# Editing a minibinder against a CopC domain-containing protein

The target is a CopC domain-containing protein: MGVKSFIAMAILAVAPQMVWAHAHFVASTPAPGAVVERTPDKLTLRVTEGLEPIYSKLVLLDAAGQTVSTGVSSLVPGDDKTLALPIDRQLAPGVYTARWQVLSKDGHKTQGSWSFTVRP

The starting minibinder, our first baseline: SLSSEEIVELVRKKMEELKKQGKIAEARKILEKIYKSLNPKDVELGDMIFELLMEYFDLDEEEENQ

Backbone model:
């Protein structure tokens, strides 16, 4: 009856909690509120849960809220918790907002945004 | 030479036809194929199709839960 029975019950109790795990913001580059001296080569977003690539997207908006033409976001190879958005153009100085919409492999949609500034 | 908005409207109308037939899962799968086939340089069209795909993902989930 001992420890093996309790471990099995503990494992079963943890499994339902994994069904409720939404992808939440962990980190980004540029960091939220960062002031960068030059156009970054790419944006990255790291979240807490693995993502479904086709249902997960990162886009860049300028200060007027207009979509900036960039590359297409995708998961970093070998890392299903990190989206990368290539920046294939020079950004004018100003405030930019990265907006994200993702689907975790657990089937939950989440979204958010962060901002950074390209120095004049 | 249709605009991105005109293309999305045509796609939306087709998806609505499938939805009325109860074929929400089929519509979502077609949207996946359309999205995967888009020119990556057409960011505006890609964004619009992605939003429609996310909408039909939600509809398909709702149907499965009934």
């Amino acid at each position: 009856m001992g420890v093996k029975s309790f471990i099995a019950m503990a494992i079963l109790a943890v499994a339902p909690q994994m069904v409720w795990a939404h992808a939440h913001f962990v980190a980004s580059t540029p960091a939220p509120g960062a002031v960068v001296e030059r156009t970054p080569d790419k944006l990255t977003l790291r979240v807490t849960e693995g993502l479904e690539p086709i249902y997960s997207k990162l886009v860049l908006l300028d200060a007027a809220g207009q979509t900036v033409s960039t590359g297409v976001s995708s998961l970093v190879p070998g890392d299903d918790k990190t989206l990368a958005l290539p920046i294939d153009r020079q950004l004018a100085p100003g405030v930019y907002t990265a907006r994200w919409q993702v689907l975790s492999k657990d089937g939950h949609k989440t979204q958010g945004s962060w901002s950074f500034t390209v120095r004049p | 030479s249709l605009s991105s908005e005109e293309i999305v409207e045509l796609v939306r109308k087709k998806m609505e036809e499938l939805k009325k037939q109860g074929k929400i899962a089929e519509a979502r799968k077609i949207l996946e194929k359309i999205y995967k086939s888009l020119n990556p340089k057409d960011v505006e069209l890609g964004d619009m199709i992605f939003e429609l795909l996310m909408e039909y993902f939600d509809l398909d989930e709702e149907e499965e839960n009934q």

Every structure here is predicted, and every verdict on binding is computed from those structures rather than measured.

1. What does L10M/I30T/E51D/F57Y do to the binder? It comes out behind in the prediction. On the binder's third helix, E51 hydrogen-bonds to target Q101, which the shorter aspartate only grazes. Y57 keeps the phenylalanine's packing against target Y55, L103 and K109 and adds a hydrogen bond to the backbone of target G107. Positions 10 and 30 make no lasting contact. Binder R28 also loses its hydrogen bond to target Y55, so the lost bonds may outweigh the gain.

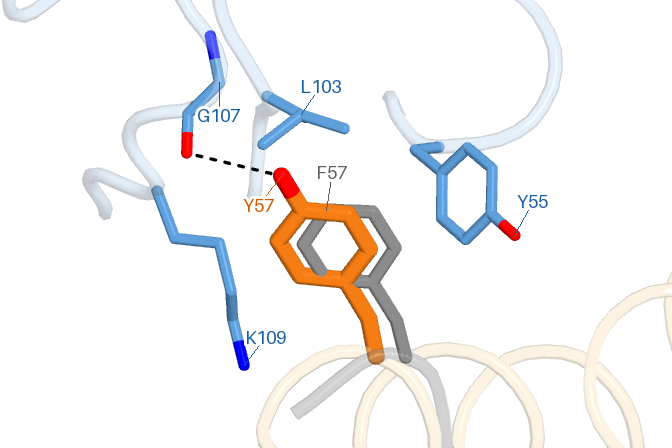
F57Y beside target Y55, L103, G107 and K109, with the old side chain gray, the new one orange and target residues blue. Throughout, dashed lines are the polar contacts of just the one model drawn; the description keeps to bonds found in a majority of the models.

2. How does F57Y fare within K36P/V43H/F57Y? This design underperforms badly in silico. The model cannot place it reliably, so its new contacts are unknown. In the baseline, V43 only skims the target, while K36, on the second helix, rests against target I54. Proline tends to disrupt helices, making K36P a plausible culprit.

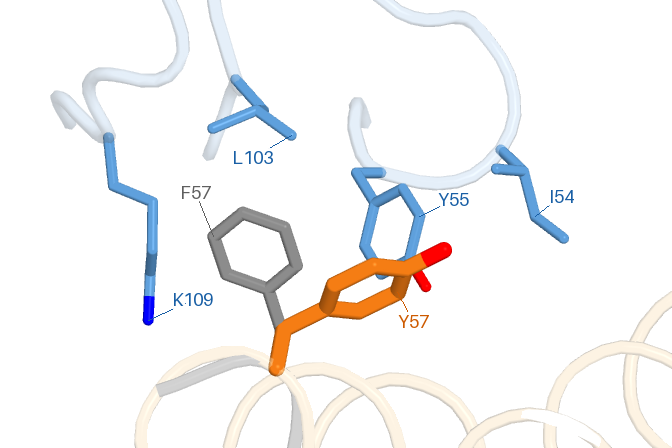
F57Y overlaid on the baseline pose, with target I54, Y55, L103 and K109.

3. What about E51I/L53P/F57Y? It is expected to be a much weaker binder, and no dependable complex emerges. Isoleucine cannot reproduce E51's hydrogen bond to target Q101. Proline replaces a leucine that lies against target I54 and Y55, and may also distort the third helix.

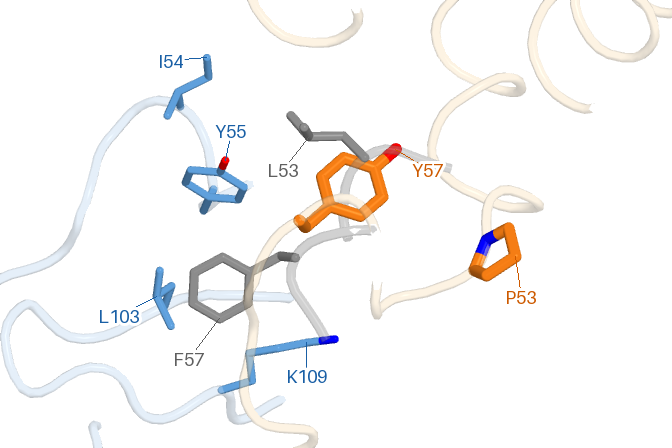
F57Y and L53P on the baseline pose, near target I54, Y55, L103 and K109.

4. Where does E32Y/F50H land? Far behind in the prediction, without a settled binding position. Baseline E32 touches target I54 and hydrogen-bonds to target Y55, while F50 lies across target Y55, S56, K57 and Q101. A bulky tyrosine and a smaller, more polar histidine may fit this patch poorly, though their effects cannot be separated.

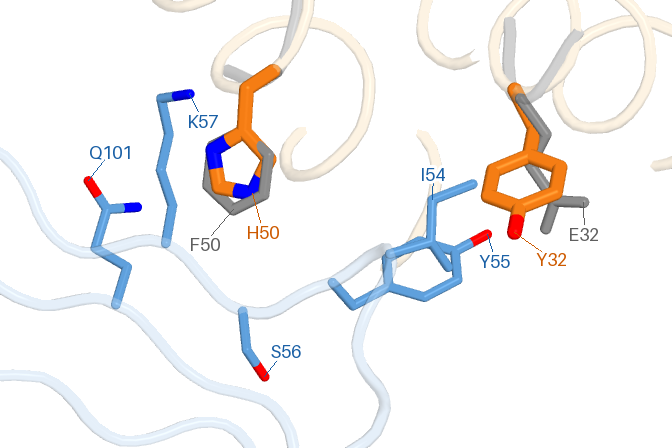
E32Y and F50H on the baseline pose, with target I54, Y55, S56, K57 and Q101.

5. What happens with K13E/V43H/G46R/F57W? It outperforms the start in silico and becomes the baseline. Where valine only brushed the surface, H43 sits against target S69 and T70 and hydrogen-bonds to that serine. R46 reaches target V72, which glycine could not, and W57 covers target Y55, L103 and G107. Position 13 stays out of contact, and L53 loses touch with target I54. Broader coverage by the third helix probably helps, but no single edit can take the credit.

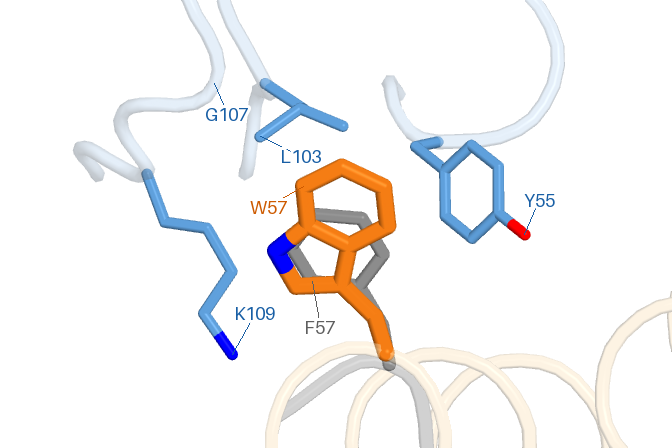
F57W with target Y55, L103, G107 and K109.

6. How does Y35V/R46L/L53I compare with this baseline? By the model, it is far less likely to bind, and its placement is uncertain. All the replaced residues provide packing: Y35 against target I54, R46 against target V72 and L53 against target Y55. Valine and leucine may lack the reach, while isoleucine branches closer to the backbone and could fit differently.

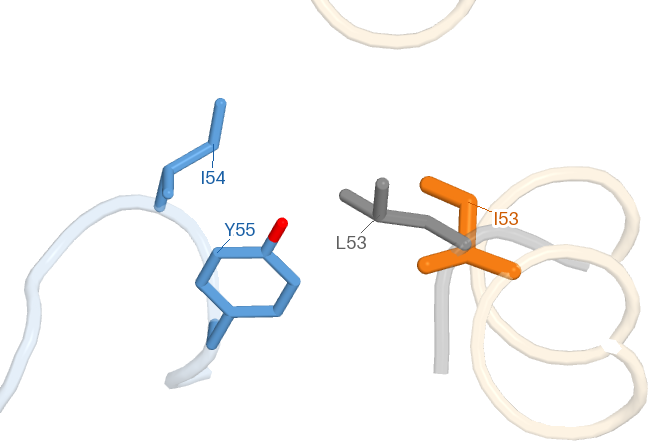
L53I superimposed on the baseline pose, beside target I54 and Y55.

7. What comes of Y35L/D47N/E51R? The prediction puts it far behind and offers no trustworthy arrangement. Y35L removes the ring next to target I54, D47N neutralizes the salt-bridge partner of target K57, and E51R replaces the acid bonded to target Q101. Making the binder more positive near a target lysine is plausibly unfavorable.

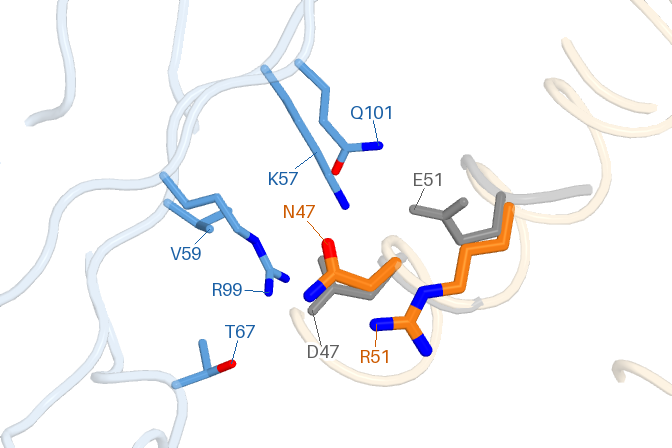
D47N and E51R on the baseline pose, with target K57, V59, T67, R99 and Q101.

8. And Q21E/H43E/D58G? Much weaker binding is expected, with no clear docking position. Q21 has no regular contact to lose, but H43 packs and hydrogen-bonds at target S69, a fit glutamate may not reproduce. Glycine at 58 removes the acid paired with target K109 and could loosen the helix.

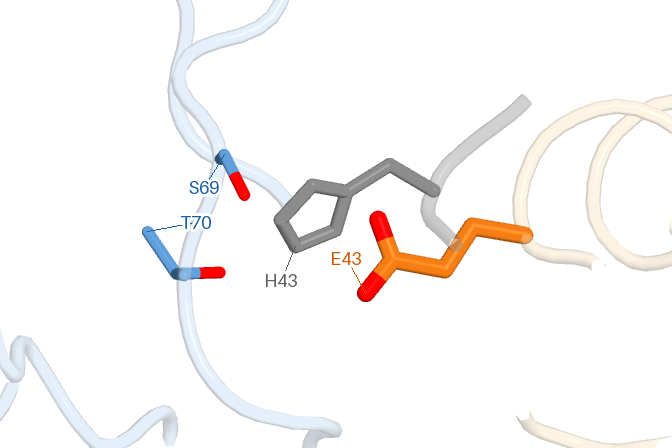
H43E next to target S69 and T70.

9. What is the effect of H43K/L53F? The design underperforms heavily in silico, leaving its contacts unresolved. A flexible lysine replaces the compact ring at target S69 and T70, and phenylalanine adds bulk where leucine meets target Y55. Either could spoil a close fit.

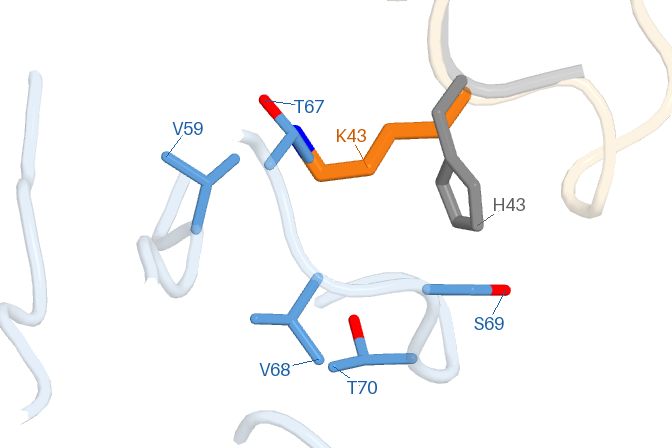
H43K overlaid on the baseline pose, near target V59, T67, V68, S69 and T70.

10. How does V8A/N39A turn out? It comes out ahead in the prediction, and both edits are carried forward. Neither position 8, in the first helix, nor position 39, in a loop, holds a target contact before or after. Elsewhere, H43 gains packing against target T67, and D58 against target K109. The alanines may act indirectly, adjusting how the binder settles.

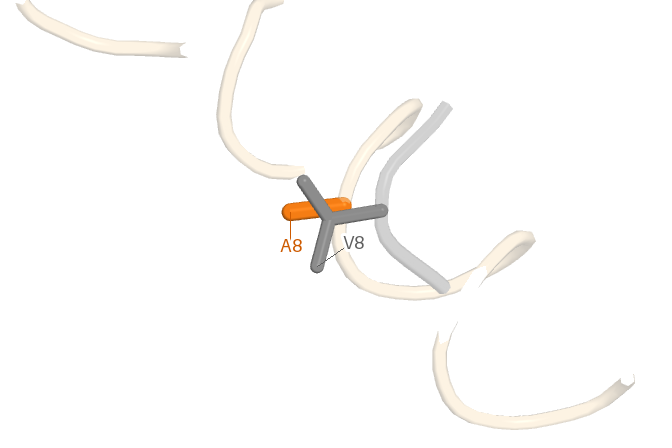
V8A, with no target residue near enough to draw.

11. What does R28L/K36L change? It leaves the design far less likely to bind, by the model. L36 still meets target I54, as lysine did, but L28 only grazes target Y55 and cannot supply arginine's hydrogen bond. Binder E32 also slips off target I54, while K41 loses its hydrogen bond to the target T70 backbone and its salt bridge to target D88. These scattered losses suggest a shift beyond the edited sites.

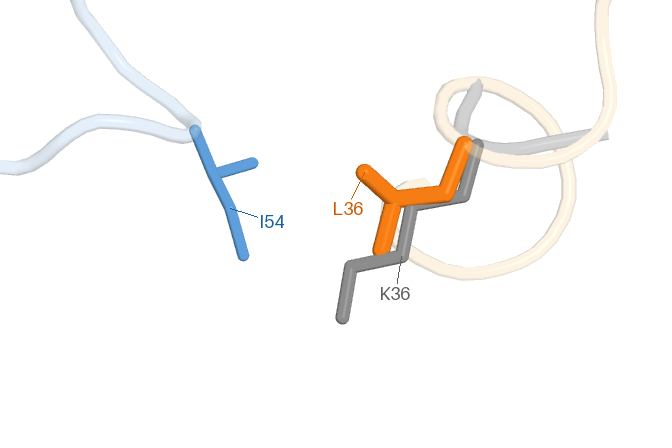
K36L beside target I54.

12. Where does R12K/H43L/M54W/W57Y stand? Far behind the baseline in the prediction. L43 loses histidine's hydrogen bonds to target S69 and T70 and hardly meets that surface. W54 trades methionine's contact with target Y55 for target Q101 and V102, while staying against target K109. Y57 keeps tryptophan's packing partners, and position 12 remains out of contact. E51 gains a salt bridge to target K57, but R28 and K41 lose their polar links, so the losses appear to dominate.

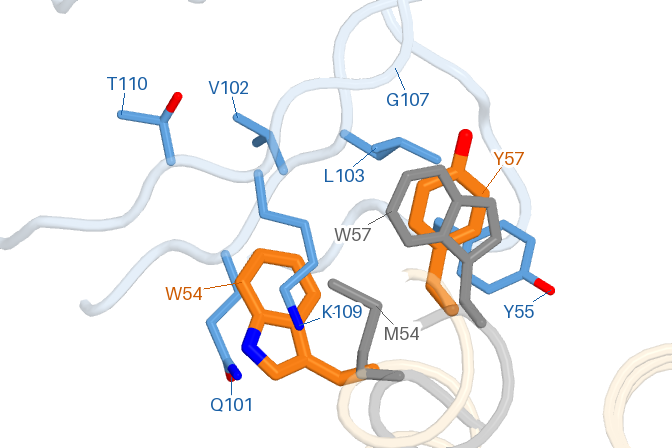
M54W and W57Y among target Y55, Q101, V102, L103, G107, K109 and T110.

13. What follows from L10M/I30T/E61K? The design is expected to be a stronger binder and becomes the baseline. None of these positions, one on each helix, steadily touches the target before or after, so contacts do not explain the gain. L10M and I30T also appear in design 1, which shows that a losing combination need not rule out each of its edits.

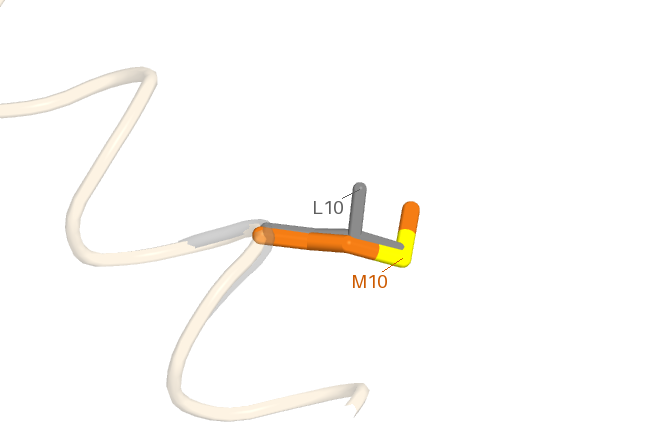
L10M, with no target residue within drawing distance.

14. How does Y35K/D47G/L53I do? It falls far behind in silico, and the model finds no convincing complex. Baseline D47 now forms salt bridges with target K57 and R99, which glycine cannot make. Y35K swaps the ring at target I54 for a positive side chain, and L53I reshapes the residue at target Y55. As in design 7, poorer charge matching may contribute.

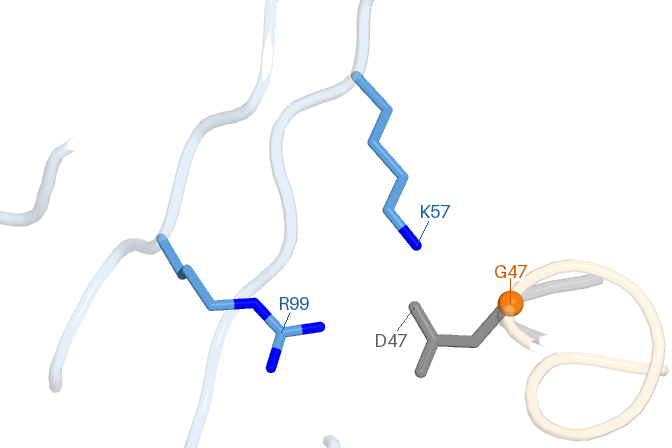
D47G on the baseline pose, with target K57 and R99.

15. What does the model make of P40I/F50M/W57N? It predicts a much weaker binder and cannot position it with confidence. P40 only brushes target V72, whereas F50 and W57 together spread over target Y55, Q101, L103 and their neighbors. Flexible methionine and small, polar asparagine probably cannot replace those broad aromatic faces.

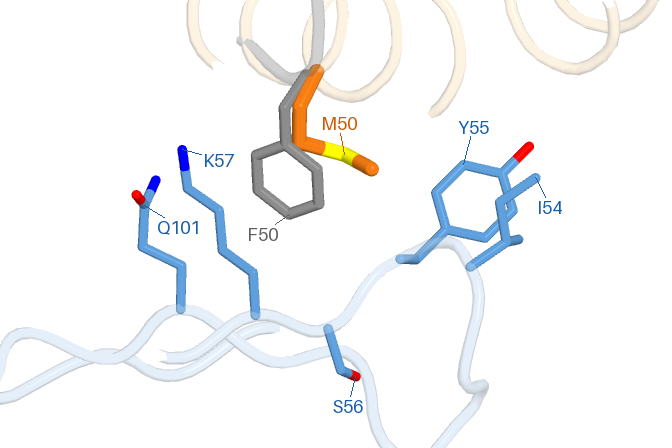
F50M superimposed on the baseline pose, with target I54, Y55, S56, K57 and Q101.

16. What about R46L/F50W/L53I? By the model, it is far less likely to bind, and its geometry is unreliable. R46L shortens the side chain reaching target V72, and tryptophan, though aromatic, may be too large for F50's place. L53I, next to target Y55, is shared with designs 6 and 14 but never tested alone, so its role stays uncertain.

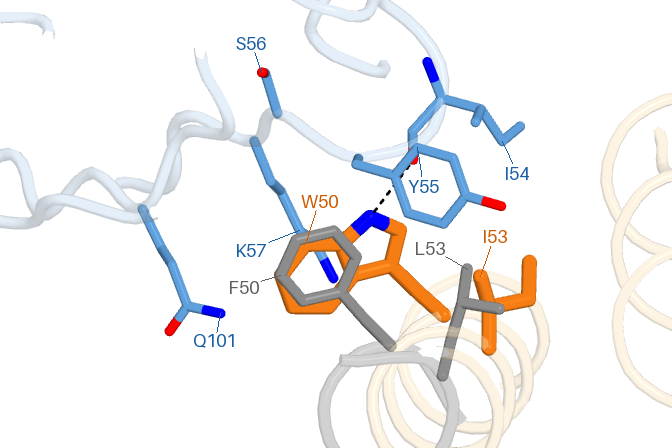
F50W and L53I with target I54, Y55, S56, K57 and Q101.

The best overall is design 13, which carries V8A/L10M/K13E/I30T/N39A/V43H/G46R/F57W/E61K and comes out far ahead of the start in the prediction, with a confidently modelled interface: SLSSEEIAEMVREKMEELKKQGKIAEARKTLEKIYKSLAPKDHELRDMIFELLMEYWDLDKEEENQ

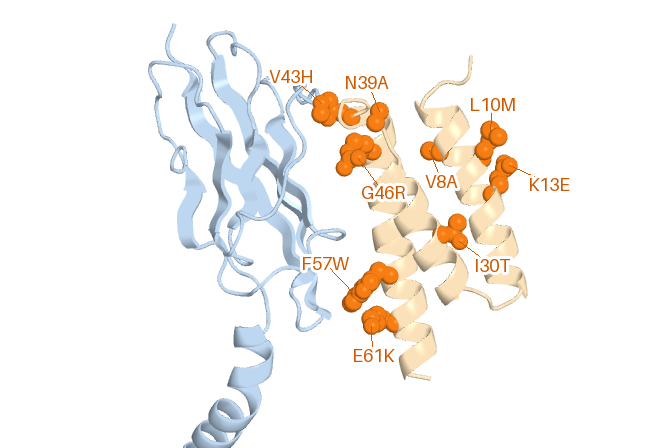
The final complex, with the target pale blue, the binder pale orange and side chains changed from the start as orange spheres.

The predictions favor a binder that surrounds target I54 and Y55 with both packing and hydrogen bonds. On the second helix, polar R28 and E32 bond to target Y55, while E32, Y35 and K36 rest against target I54. On the third, F50, L53, M54 and W57 form a hydrophobic face against target Y55 and the nearby strands. Phenylalanine is the favored residue at 50. At 57, all three aromatics tried can pack, and tryptophan is the one retained.

Around that center, the model favors complementary charges: D47 with target K57 and R99, D58 with target K109, and K41 with target D88. It also favors an acid long enough to reach target Q101 from position 51, a histidine at 43 that packs and hydrogen-bonds along target S69 and T70, and a long side chain at 46 to meet target V72.

The predictions argue against prolines in the contacting helices, removing the paired acids, replacing hydrogen-bonding side chains with hydrophobic ones, and stripping away the aromatic rings. Because every design combines edits, these preferences are inferences about each position rather than isolated effects.